# Side-chain changes in a minibinder against a DUF1844 domain-containing protein

Target, a DUF1844 domain-containing protein: MSAEEKNPLHFHPPMADMFADEDSARFFQIVQMLQRSTMLHMGYLPDQENAFHYNLLEAKEGIEVLRMFQKKTLGNLTTQETQMLRTVISELQMQFTKAPQLHRKRQEEQAQSEVIRETFNKPQDGPVEDLSTSASSEEE

Starting minibinder: SMTRKEQLEEEYNETKEQLDELRESYREWRKFHPDASEEEKKFVASIVSAKADDAKELKADIASA

A model of the two together, with the target as the first chain:
């Protein structure tokens, strides 16, 4: 194995070669972009206005795009590219199943903070603080 | 002693561990979202199913090695 690979072997060395090829670097960049976008939809990263979002439909789509990418590139990736993509998909899948619990806790804490703030800053007669506030405080 | 089959078995064990964690996370999600629609429940569960399919593929590959 090593002897045959000595003839211009710079493409067979380990990890470094996935980044020496410009297309490998572009592939990695696309995967990272989708990873970050998917994490944003799951509420792991804030947007540019420092707000958290929660959209499981978009997060699932981001994971499905990566899985489609994996299938359509089958046979055309280096071992390192294949392993990287498999790892990213696995991490996102785990984050996807854990994201709802994070979102629930953040939403409940924000709802309590909003009720307190509105009570002191905005004297409303409205009964619109209605059941959503009551349901949240009941679960506390 | 690192056969192809042994490499696949190690990968299968990792995948099974990840699948167990995904199943547990899904059950926790279900506990916190009793009002989730059937469509949303199937949608979230499909992530777990994808990992299960990965494990099935590895098990088939092990049998062929």
């Amino acid at each position: 194995m090593s002897a045959e690979e000595k003839n211009p072997l710079h493409f067979h060395p380990p990890m470094a070669d996935m980044f020496a090829d410009e297309d490998s670097a572009r592939f990695f960049q696309i995967v990272q972009m989708l990873q970050r976008s998917t994490m944003l939809h799951m509420g792991y990263l804030p947007d540019q206005e420092n707000a958290f979002h929660y959209n499981l439909l978009e997060a699932k789509e981001g994971i499905e795009v990566l899985r489609m990418f994996q299938k359509k590139t089958l046979g055309n990736l280096t071992t390192q590219e294949t392993q990287m993509l498999r790892t990213v998909i696995s991490e996102l899948q785990m984050q996807f199943t854990k994201a709802p619990q994070l979102h629930r806790k953040r939403q409940e804490e924000q709802a309590q903070s909003e009720v307190i703030r509105e009570t002191f800053n905005k004297p409303q007669d409205g009964p619109v603080e209605d059941l959503s506030t009551s349901a949240s405080s009941e679960e506390e | 002693s690192m056969t192809r089959k042994e490499q696949l078995e190690e990968e299968y064990n990792e995948t099974k561990e990840q699948l167990d964690e995904l199943r547990e996370s899904y059950r926790e999600w279900r506990k916190f979202h009793p009002d989730a629609s059937e469509e949303e429940k199937k949608f979230v569960a499909s992530i777990v199913s994808a990992k299960a399919d990965d494990a099935k593929e590895l098990k088939a590959d092990i049998a062929s090695a």

All structures and binding outcomes here were estimated by computation, and none was measured.

1. The first design made the change K51->L in the binder's second helix, and predicted affinity stayed about level with that of the starting design. A long, positively charged side chain gave way to a hydrophobic one. Neither version could be placed reliably on the target, so there were no contacts to compare, and the change was not kept.

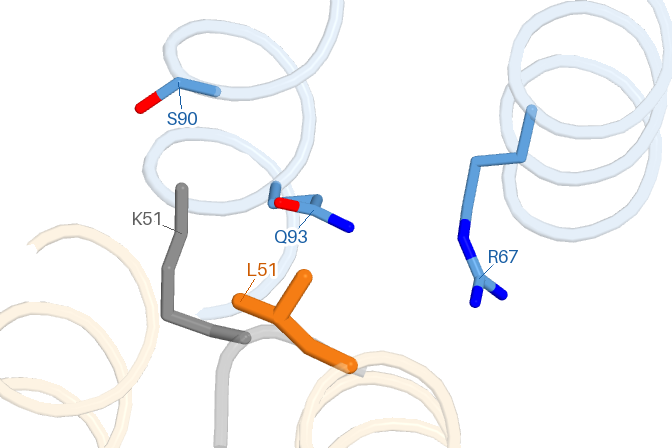
K51->L near target R67, S90 and Q93, with the old side chain in gray, the new one in orange and target residues in blue. The close-ups each come from a single predicted structure, whose polar contacts are dashed; the discussion ignores those that don't recur across predictions.

2. L22->V, in the binder's first helix, was expected neither to help nor to hurt. Valine kept the position hydrophobic while shortening its reach. How the binder sat on the target was uncertain with either residue, so the result said little about whether this position mattered. The starting sequence remained the best design so far.

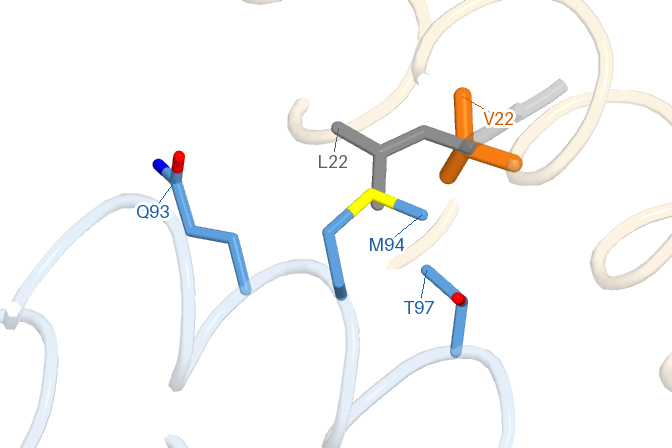
L22->V on the binder, shown with target Q93, M94 and T97.

3. With Q18->R, also in the first helix, predicted affinity was essentially unchanged. The change replaced a neutral amide with a longer, positively charged group that can form salt bridges. No dependable binding geometry emerged to show whether it found a partner, and the binder kept Q18.

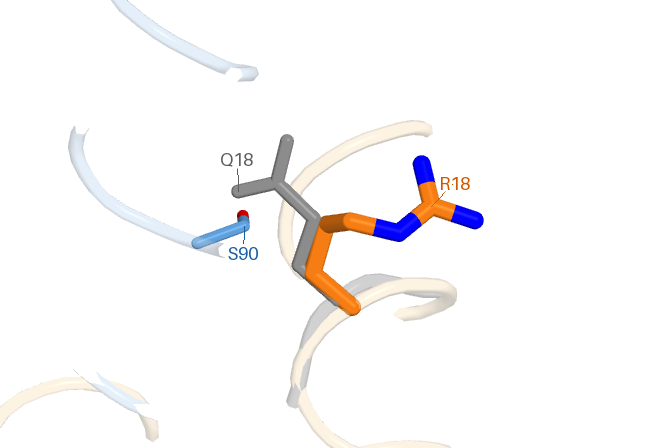
Q18->R beside target S90, with the earlier binder superimposed on the new pose.

4. L22->K returned to position 22 of the binder, and predicted affinity fell below that of the starting design. Since valine had been tolerated there, the position may have favored a hydrophobic side chain over a charged one. That inference rested on chemistry alone, because neither model settled on a trustworthy arrangement of the two proteins. The change was dropped.

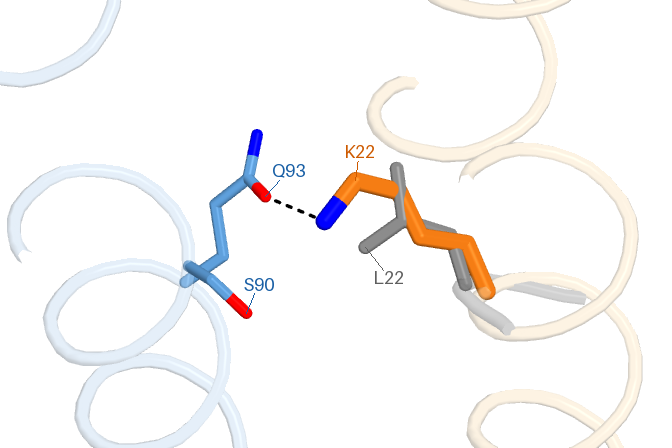
L22->K with target S90 and Q93, the previous binder overlaid on the new pose.

5. The change E21->F in the first helix was expected to hurt binding. It removed a negative charge from the binder and put a large aromatic ring in its place. The binder's placement was doubtful both before and after, so contacts could not explain the decline. E21 stayed.

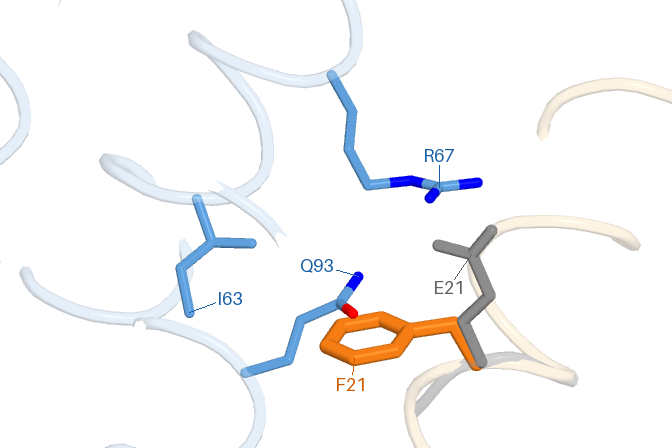
E21->F and target I63, R67 and Q93, with the old binder aligned to the new pose.

6. V44->F, in the second helix, made no appreciable difference to predicted affinity. Phenylalanine offered much more hydrophobic surface than valine, but such surface is generally useful only when it meets a complementary patch. The models still did not establish where the binder lay, and the change was set aside.

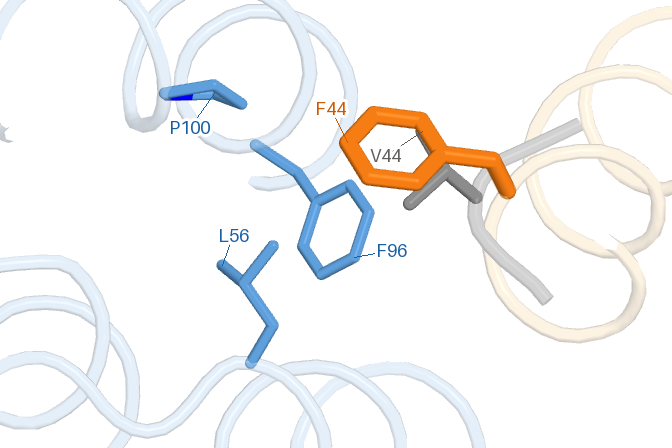
V44->F on the binder, drawn with target L56, F96 and P100.

7. Reversing a charge in the first helix with E28->R left predicted affinity about where it had been. Neither the acidic nor the basic version gave a well-defined complex, so no charge pairing with the target could be assigned to either. The starting sequence was still the best design so far.

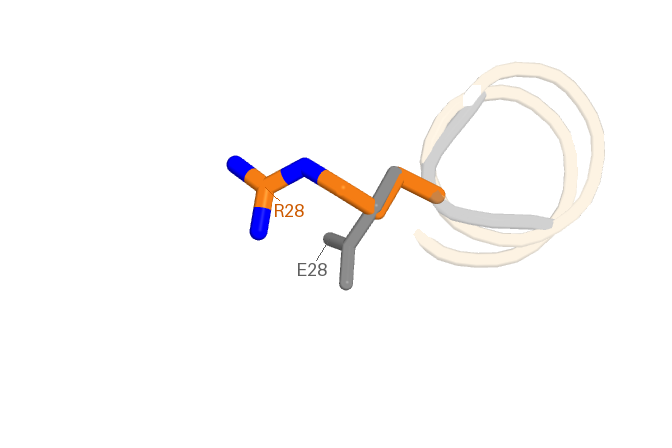
E28->R with the earlier binder overlaid on the new pose and no target residue near enough to draw.

8. When I47->Y was made in the second helix, predicted affinity fell. A branched aliphatic side chain became a larger aromatic one with a polar hydroxyl at its tip. Either the bulk or the polarity could have been unwelcome, though both complexes were too uncertain to show a cause. The change was not carried forward.

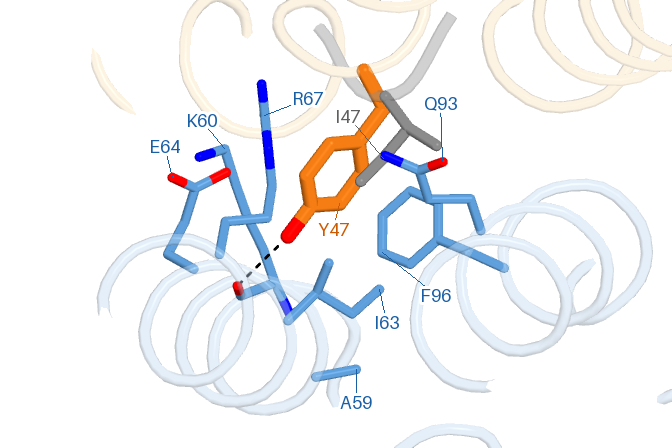
I47->Y among target A59, K60, I63, E64, R67, Q93 and F96.

9. F32->W, at the end of the first helix, was expected to have little effect on binding. The position stayed aromatic while gaining a larger ring system and a hydrogen-bond donor. The binder's position on the target remained unresolved, and its F32 was retained.

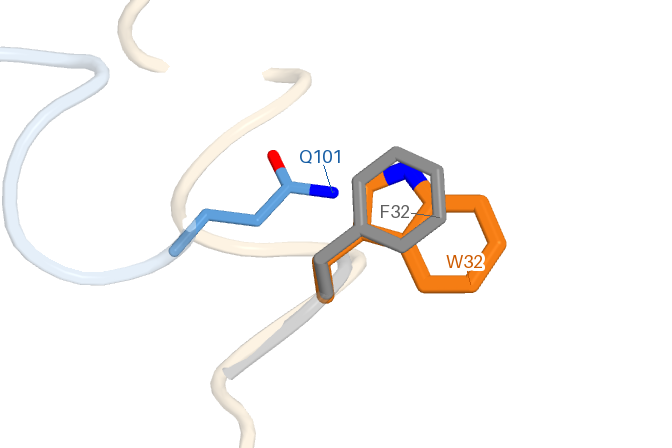
F32->W near target Q101, with the previous binder superimposed on the new pose.

10. With I47->V in the second helix, predicted affinity rose sharply. The isoleucine version had no reliable contacts, whereas this binder took up a defined position, with V47 nestled against target K60, Q93 and F96. The ring of F96 and the aliphatic stretches of the other two side chains offered a suitable surface for a small hydrophobic residue. Valine is only one carbon smaller than isoleucine, and the larger tyrosine had done worse than either, which suggested that space here was tight and that trimming the side chain let the helix seat properly. This became the best design so far, and V47 was carried forward.

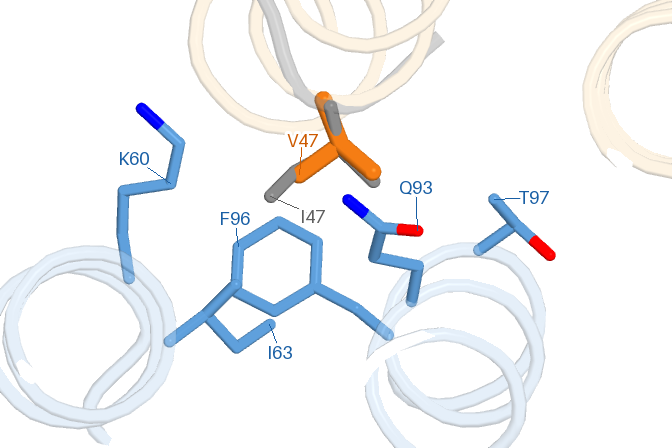
I47->V on the binder, surrounded by target K60, I63, Q93, F96 and T97.

11. E11->N, made in the first helix of the V47 design, was expected to hurt binding badly. Binder E11 had both rested against target R86 and formed a salt bridge with it. Asparagine still touched R86 and made a backbone hydrogen bond to it, and binder T15 gained a hydrogen bond to the same arginine, but the salt bridge was gone. Neutral hydrogen bonds apparently could not substitute for the charge pair, and the change was discarded.

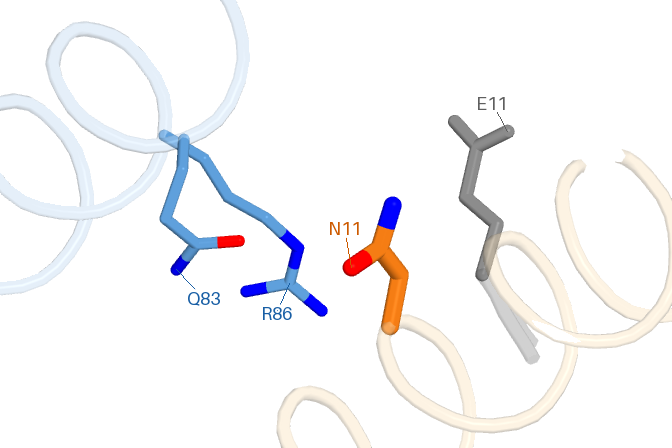
E11->N shown with target Q83 and R86.

12. E11->L at the same position sent predicted affinity far below that of the best design so far. Leucine preserved the packing against target R86 but could not pair with its charge. Farther away, binder E40 lost its hydrogen bond to target Y54 and its contact with L56, while binder F32 replaced W29 against target Q101. Those shifts may have contributed, but the loss shared by the polar and the hydrophobic replacement was the salt bridge, which pointed to the negative charge as the valuable feature. E11 was kept.

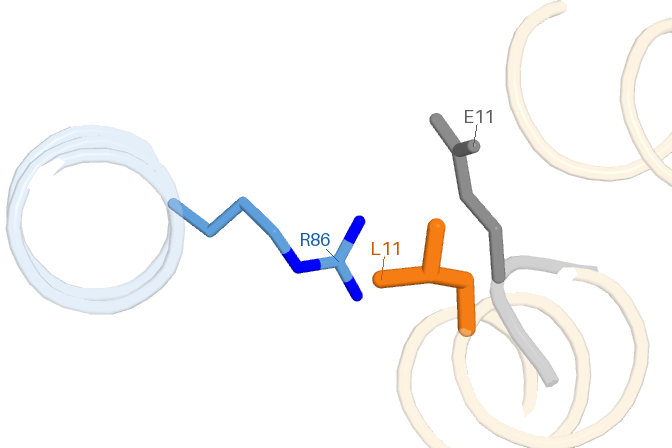
E11->L next to target R86.

13. After L22->Q in the first helix, predicted affinity fell steeply. Binder L22 had packed against target Q93 and M94, while glutamine only grazed those residues and S90. Binder V47 also lost its contact with target K60. A polar amide was probably a poor partner for the nonpolar methionine side chain. This reading agreed with the results on the starting sequence, where valine at this position was tolerated and lysine was not. The leucine stayed.

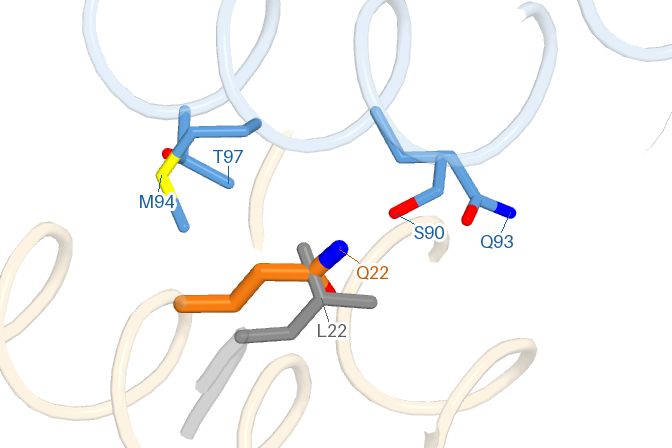
L22->Q alongside target S90, Q93, M94 and T97.

14. The second-helix change F43->K was expected to hurt considerably. The ring of binder F43 had lain across target L56, L57, K60 and F96, and lysine reached only the two leucines. Packing was also lost between binder Q18 and target S90, binder S25 and target M94, and binder E40 and target L56. A new hydrogen bond from binder H33 to target R104 did not make up the difference. A flexible, charged chain likely covered this hydrophobic patch poorly, and it may also have been repelled by target K60. The change was rejected.

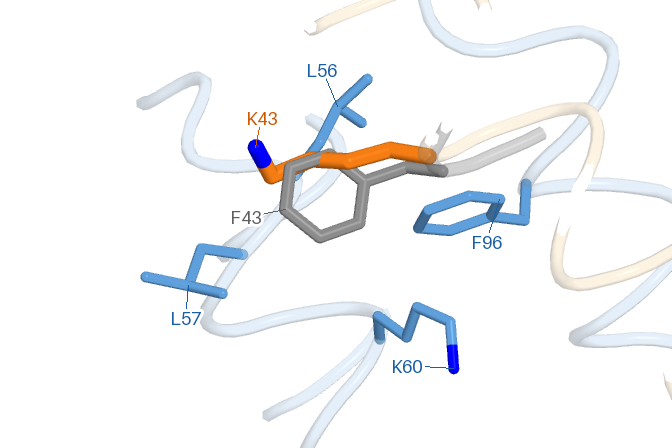
F43->K with target L56, L57, K60 and F96.

15. W29->F, late in the first helix, raised predicted affinity. Tryptophan had contacted target P100 and Q101, while the smaller phenylalanine rested on P100 alone, preserving the commonly favorable pairing of an aromatic ring with proline. The binder shifted on the target, and its V44 lost contact with target F96. These lost contacts did not themselves explain the gain, although the smaller ring may have allowed a better overall fit. The design carrying I47->V + W29->F became the best design so far.

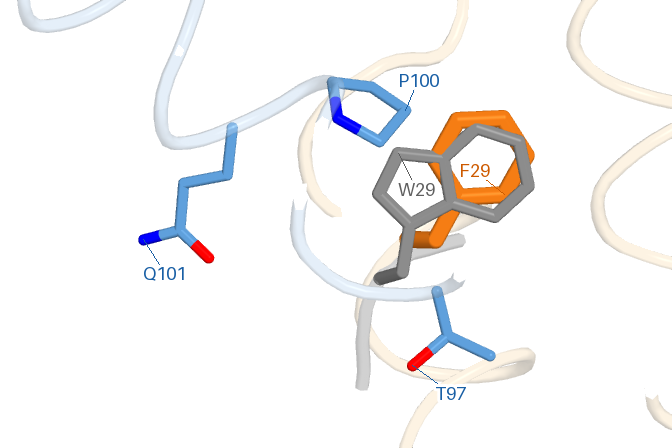
W29->F near target T97, P100 and Q101.

16. S49->A in the second helix left predicted affinity about the same. Neither serine nor alanine made a lasting contact with the target, consistent with a position that contributed little to the interface. Alanine generally favors helices, but no benefit was evident here, and the hydrogen bond from binder S46 to target K60 disappeared without a clear net cost. The change was not adopted.

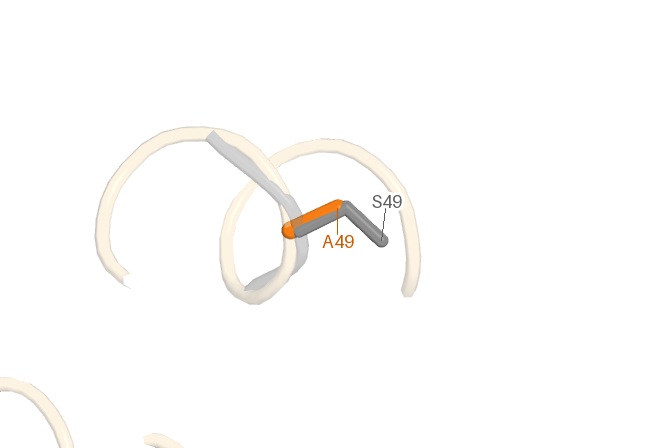
S49->A on the binder, with no target residue close enough to be shown.

17. T15->Y, in the first helix, was expected to bring neither gain nor loss. Binder T15 had no consistent contact with the target, whereas tyrosine lay against target R86 and hydrogen-bonded to Q70. The binder also moved, bringing its A50 against target R67 and its D54 into a salt bridge with target K71. The contacts did not reveal why these additions failed to raise predicted affinity, a reminder that a more extensive interface need not be a better one. T15 was retained.

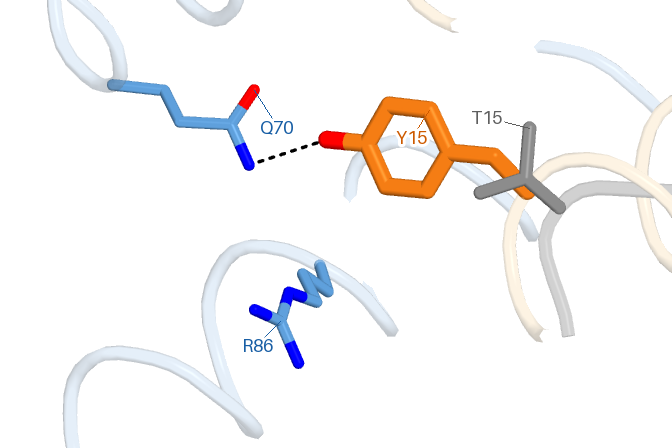
T15->Y shown with target Q70 and R86.

The best design overall carried I47->V + W29->F. Its interface was modelled with confidence, and its predicted affinity was far above that of the starting design.

Final sequence: SMTRKEQLEEEYNETKEQLDELRESYREFRKFHPDASEEEKKFVASVVSAKADDAKELKADIASA

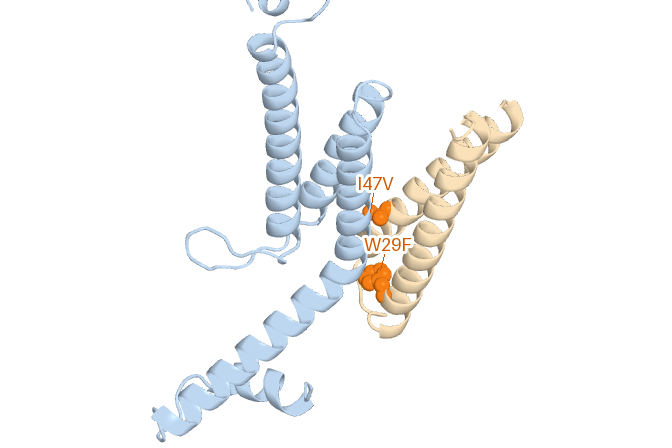
The whole final complex, with the target in pale blue, the binder in pale orange and the side chains from I47->V + W29->F as orange spheres.

The predictions favored a binder with a closely fitted hydrophobic center. Binder position 47 did best with a small valine against target K60, Q93 and F96, and position 43 with an aromatic ring spanning target L56, L57, K60 and F96. Position 22 called for a hydrophobic residue such as leucine against target Q93 and M94. At position 29, phenylalanine was preferred to tryptophan against target P100. Both improvements came from making a hydrophobic side chain smaller while keeping its character.

Around that center, the predictions favored negative charge near target R86. Binder E11 supplied the salt bridge in the V47 design, while in the final model E14 supplied it and E11 packed against the arginine. The final model also paired binder E40 with target R104 and Y54, and binder D54 with target R67. Binder Q18, S25, S46 and K51 hydrogen-bonded to target S90, T97, K60 and Q93, respectively, though the individual worth of these outer contacts was not established.

By these predictions, the things to avoid were extra bulk at binder positions 47 and 29, polar or charged residues at 22, a lysine in place of the ring at 43, and loss of the acid at 11.